# Sequence edits to a minibinder against an Algoriphagus SRPBCC domain-containing protein

The target was an SRPBCC domain-containing protein from Algoriphagus.

Target sequence: MNSSEEKIELTRIFEAPIGRVWEALVNPAEQKKWYFDFGPKWKLEVGQVFEWEAGDPAAKIWLHRGKINDVVNGRKLVHSWEYPGYIGYSILTWLLISQAPNRTELKLCHFFEVPFDPAIPALQKEQFEKGWNYIVNTSLMEYLEK

Starting binder sequence: MEEREDRYSGISVEEFLARLAARLARNPDYAKKVEEIEAIKDDRERIRAWFEFLKKNLPAYAKALRRLGKRNALFKSVLDAL

Computed backbone of the complex, before any changes:
Amino acid sequence: MNSSEEKIELTRIFEAPIGRVWEALVNPAEQKKWYFDFGPKWKLEVGQVFEWEAGDPAAKIWLHRGKINDVVNGRKLVHSWEYPGYIGYSILTWLLISQAPNRTELKLCHFFEVPFDPAIPALQKEQFEKGWNYIVNTSLMEYLEK
Amino acid sequence: MEEREDRYSGISVEEFLARLAARLARNPDYAKKVEEIEAIKDDRERIRAWFEFLKKNLPAYAKALRRLGKRNALFKSVLDAL
């Protein structure tokens, strides 16, 4: 996992076909099993805006908003990531590269085009680093193993 | 398709500054300065004042202002001269 002040970058190899990994990433029924429930407005279409709630129920559930900026079917998903009512705006990129029929490289980049409010501990970059590490290296990995 | 840079930015420099001004207006340390900056009538002077304030006090947001400003002709013109 590589990180800079404005970016989080993560690369992981999965022993799965690229179509399997892609379906896990973009299908709402699968997303709910390892990632998030993006709600009824999720649609894999450039320009689509969707909102979802996530976070720690014992502390705070955060309303998120995303807009799909780019899709290359089977390979690339780009969407914005922000919290309505809060400063900050970011762009999340998922990129899949087939290494072999049953071997897929996944690259994630979370770019903080406008940093989230540093006075809010839950929105600090370290929390996103921990979150992405769990989501990709534990949750998705375990989901694809089954 | 090859020119995706503008397509990836969903927030304008104007929207960024509007959200930032609203956020900083709730901070007693910055509220008065933000009010002073926002009262500047000349657009170029106001952009310069925003950048100078952010560079001194909130450098990560000064960097965001330069980044987003490159996509706006007025902002780019002012910020490139600084």

All structures and all effects of the edits were predicted computationally, not measured.

## 1. A60Q

Binder A60, in helix 4, only grazed target P115. Placed in the starting design, the first parent, A60Q left predicted binding about where it was. Q60 packed against P115, but binder Y61 lost contact with target P118, possibly offsetting the gain. The edit was not kept.

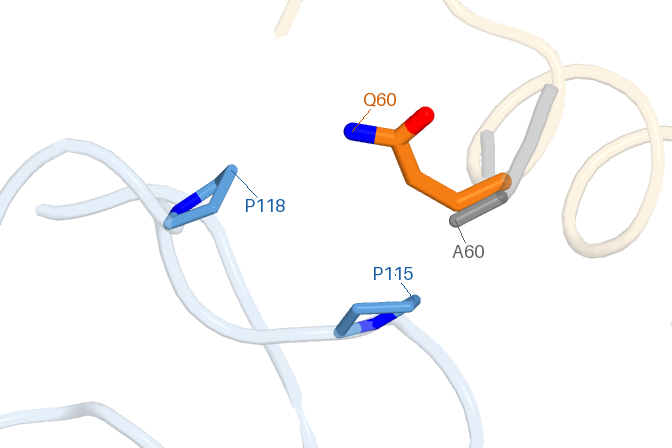
A60Q with target P115 and P118, showing the old side chain in gray, the new one in orange and target residues in blue. Throughout, dashed lines are the polar contacts of just the one model drawn; the text follows the consensus of the predictions, so the two can differ.

## 2. K63E

Binder K63, in helix 4, formed salt bridges with target E5 and E6. Following K63E, the modelled complex was less stable, and the parent was retained. E63 found no steady partner, probably because the acidic target loop repelled it.

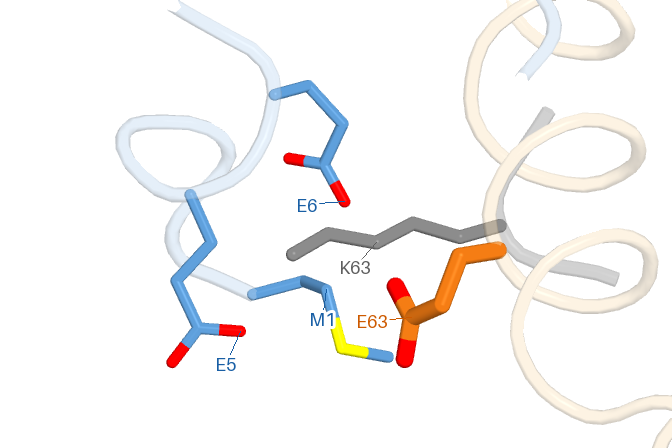
K63E with target M1, E5 and E6.

## 3. Y8S

Binder loop residue Y8 lay against target N69, D70 and V78, with hydrogen bonds to D70 and K76 and a backbone hydrogen bond to N69. Engineered into the parent, Y8S tightened predicted binding and was carried forward. S8 merely brushed target K67 and N69, and binder G10 lost its backbone hydrogen bond to target Y89. The contacts did not explain the gain.

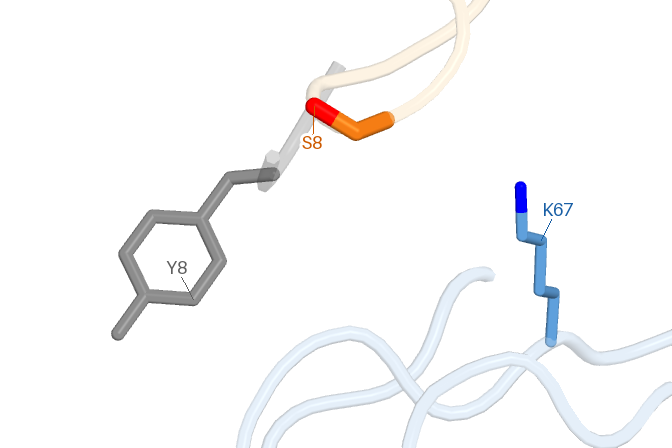
Y8S with target K67, the old binder overlaid on the new pose.

## 4. R7I, A64R and R67A

Binder loop residue R7 grazed target K67, and A64 in helix 4 rested on target V114. Binder R67 formed a salt bridge with target E6, packed against F111 and E113, and hydrogen-bonded to the E113 backbone. Set against the parent, the variant was far inferior in predicted binding and was dropped. No reliable binding pose emerged. Crowding at position 64 and loss of the R67 contacts were both plausible causes.

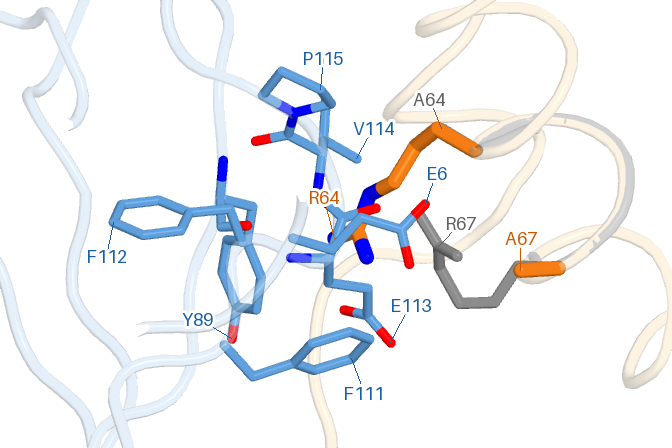
A64R and R67A overlaid on the parent's pose, with target E6, Y89 and F111 to P115.

## 5. A64V

Binder A64 presented its methyl group to target V114. With A64V, predicted binding came out far weaker than for the parent, which was retained. The variant could not be placed with confidence, suggesting that a branched side chain hindered the close approach of helix 4.

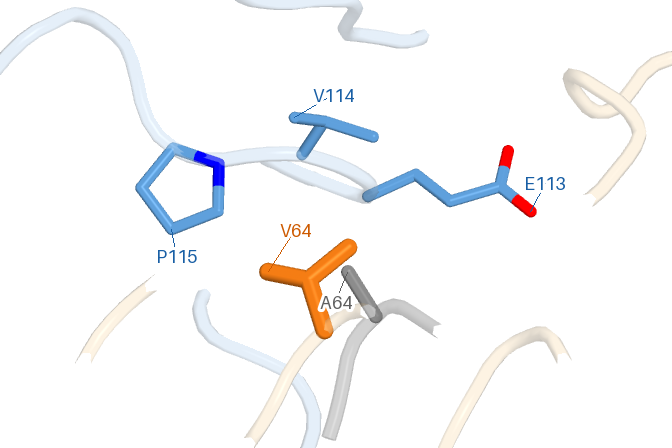
A64V with target E113, V114 and P115.

## 6. F16I, R19K and R67N

In binder helix 1, F16 contacted target I87 and V114, and R19 paired with target E82. Binder R67 engaged target E6, F111 and E113. Together, the edits shifted predicted binding very unfavorably and were discarded. K19 kept the salt bridge, but I16 reached only V114 and N67 made no steady contact. The shorter, neutral asparagine was a likely contributor, although its effect was not isolated.

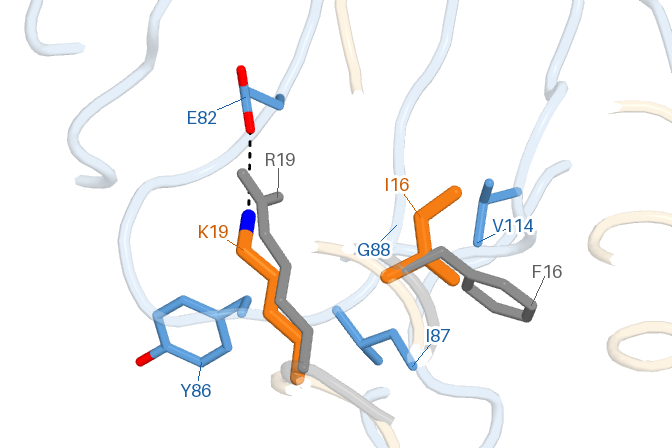
R19K and F16I with target E82, Y86, I87, G88 and V114.

## 7. A60Q

Binder A60 still only brushed target P115 in the Y8S parent. Following A60Q, the modelled complex was about equally stable, and the edit was not kept. Q60 again packed against P115, binder S9 met target N69, and binder I11 gained a backbone hydrogen bond to target E113. Lost packing between binder R67 and E113 may have balanced these additions.

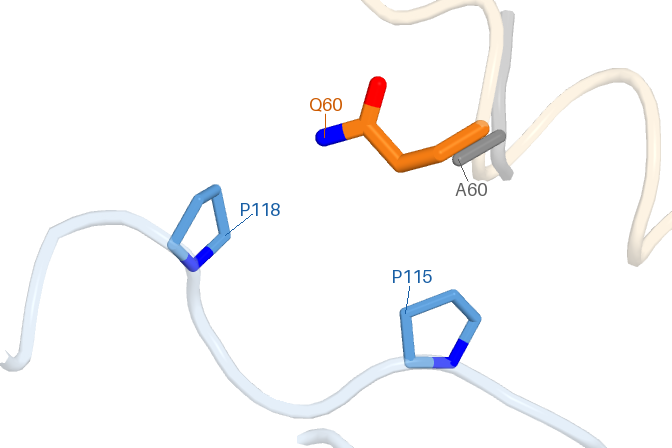
A60Q with target P115 and P118.

## 8. L68Y

Binder L68, in helix 4, lay against target E113. Introduced into the parent, L68Y greatly loosened predicted binding and was rejected. No dependable pose was obtained, perhaps because the aromatic ring was too bulky for the space beside the target strand.

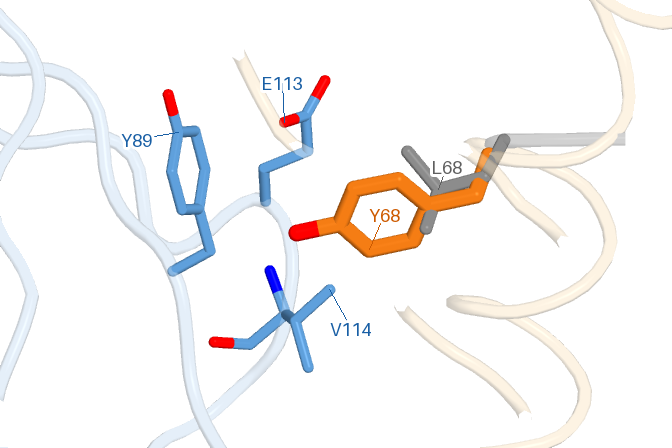
L68Y overlaid on the parent's pose, with target Y89, E113 and V114.

## 9. A60V, Y61E and R71Y

In binder helix 4, A60 grazed target P115 and R71 paired with target E113. Binder Y61 nestled among target I87, V114, P115 and P118 and hydrogen-bonded to the backbone of P115 and F116. Compared with the parent, the variant was far inferior in predicted binding and was set aside. Its placement was uncertain. Burying a carboxylate on a largely nonpolar patch was probably costly, but the other edits could also have contributed.

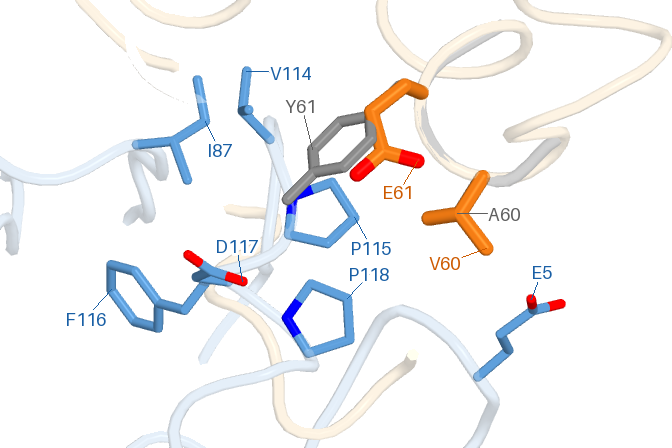
Y61E and A60V overlaid on the parent's pose, with target E5, I87 and V114 to P118.

## 10. E35R

Binder E35, in helix 2, had no steady target contact. With E35R, predicted binding came out about equal to that of the parent, which was retained. R35 also lacked a partner, though binder I11 gained a backbone hydrogen bond to target E113. The site was probably too remote for its charge to matter.

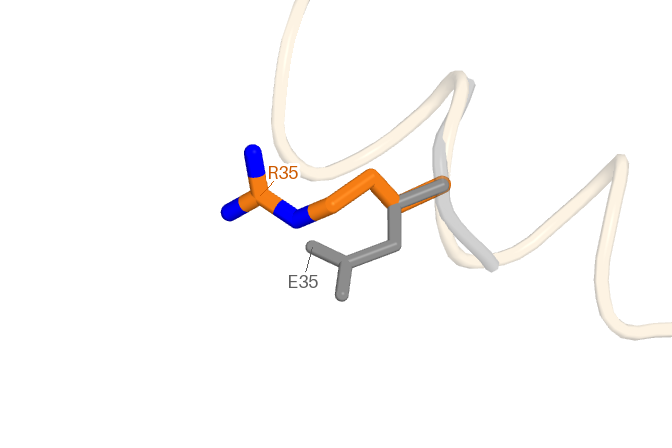
E35R, with no target residue near enough to be drawn.

## 11. F16L, R19W and R23H

In binder helix 1, F16 touched target I87 and V114, while R19 and R23 formed salt bridges with target E82 and D117, respectively. The edits moved predicted binding sharply in the unfavorable direction and were dropped. L16 touched only V114, W19 lay on target I87 and G88, and H23 had no steady partner. The new packing apparently could not replace the lost charge pairs and phenyl ring.

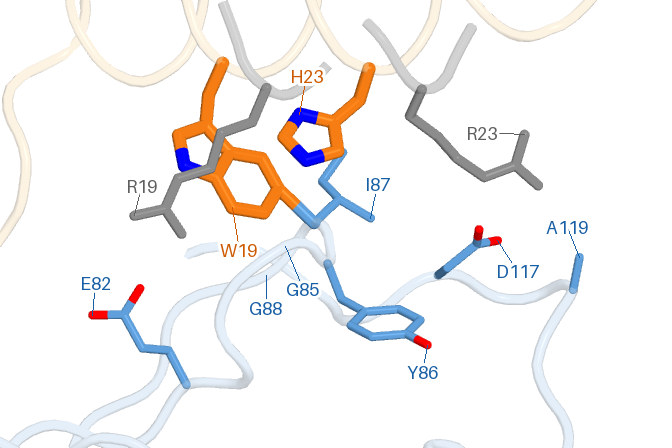
R19W and R23H with target E82, G85 to G88, D117 and A119.

## 12. I11R, Y61N and R71K

Binder loop residue I11 rested on target Y89, binder Y61 covered the patch around target P115, and binder R71 paired with target E113. Following the edits, the modelled complex was much less stable, and the parent stood. No reliable pose was found. Removal of the Y61 ring was a plausible cause shared with step 9, but neither step isolated it.

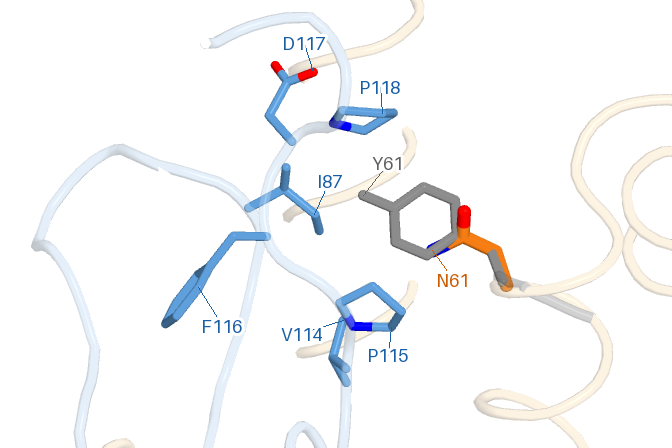
Y61N overlaid on the parent's pose, with target I87 and V114 to P118.

## 13. N27E, D43L and A60Q

Binder N27, in a loop, and D43, in helix 3, had no steady target contacts, and A60 grazed target P115. Built into the parent, the edits tightened predicted binding and were all carried forward. E27 and L43 remained without partners, while Q60 packed against P115. Binder S9 and I11 gained the same contacts as in step 7. Because A60Q alone had been neutral, one or both of the other edits presumably helped, in a way the contacts did not reveal.

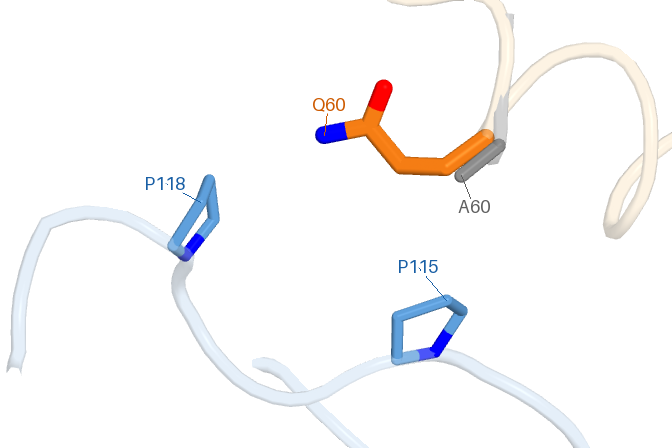
A60Q with target P115 and P118.

## 14. S8R, G10A and A64V

Binder S8 brushed target N69, binder G10 lightly touched target Y89 and E113, and binder A64 sat on target V114. Against the parent, the variant proved far inferior in predicted binding and was rejected. R8 formed a salt bridge with target D70, and A10 grazed E113. V64 contacted V114 and target P115, which binder Q60 no longer packed against. Given step 5, valine probably disturbed the seating of helix 4.

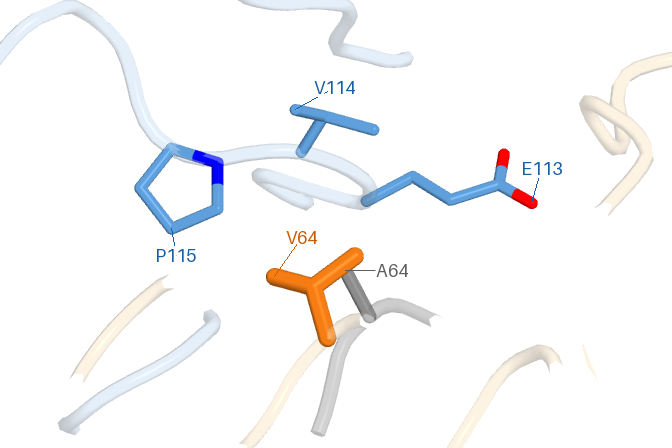
A64V with target E113, V114 and P115.

## 15. S9N, F16M and L68V

In this parent, binder loop residue S9 contacted target N69 and I91, while binder F16 and L68 met target V114 and E113, respectively. With the edits, predicted binding came out stronger, and the variant became the parent. N9 kept only N69, whereas M16 and V68 kept their partners. Binder R23 took over from binder L20 against target I87. Flexible methionine and smaller valine may have let the helices settle better, but no single edit could be credited.

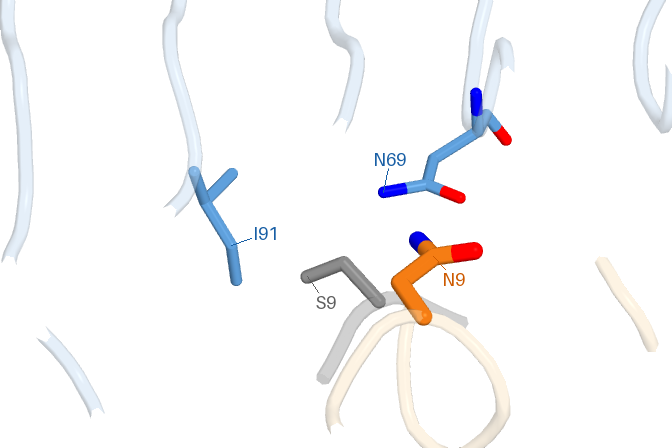
S9N with target N69 and I91.

## 16. L20E

Binder L20, in helix 1, now only skimmed target I87. Engineered into the parent, L20E greatly loosened predicted binding and was not kept. E20 packed against I87, probably an unfavorable setting for a charge, and losing leucine may also have weakened the binder's own packing.

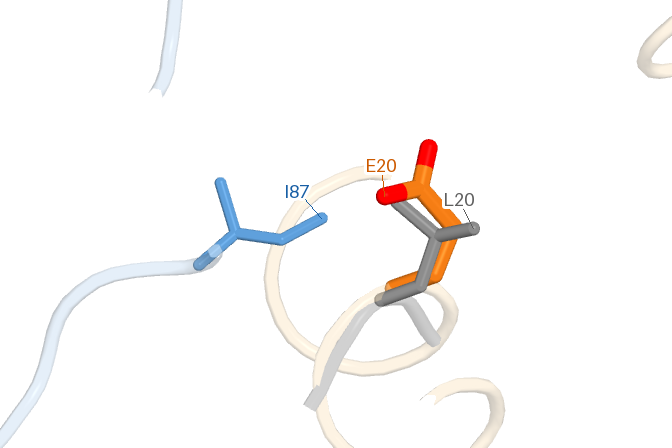
L20E with target I87.

## Final design and interface preferences

The best design came from step 15 and carried Y8S, S9N, F16M, N27E, D43L, A60Q and L68V. Its interface was confidently modelled, and its predicted binding was far better than at the start.

Final binder sequence: MEEREDRSNGISVEEMLARLAARLAREPDYAKKVEEIEAIKDLRERIRAWFEFLKKNLPQYAKALRRVGKRNALFKSVLDAL

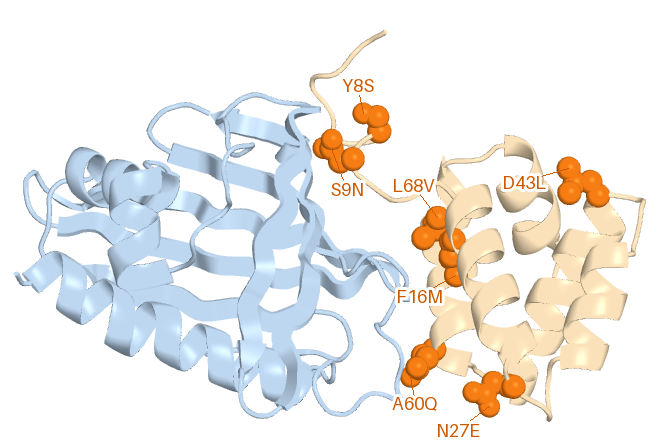
The final complex, with the target in pale blue, the binder in pale orange and side chains that differ from the start as orange spheres.

The predictions favored a nonpolar center on target I87, V114 and P115, with a binder tyrosine at 61 to pack and hydrogen-bond, alanine at 64, and modest hydrophobic side chains such as M16 and V68. Binder I11 extended the packing to target Y89. Around this center, they favored basic binder residues facing target acids: R19 with E82, R23 with D117, K63 with E5 and E6, R67 with E6, and R71 with E113.

They disfavored glutamate at binder positions 20 and 63, added bulk at 64 and tyrosine at 68. Every replacement of Y61 or R67 also fared far worse, although always alongside other edits. At binder position 8, serine was favored over tyrosine despite touching less of the target.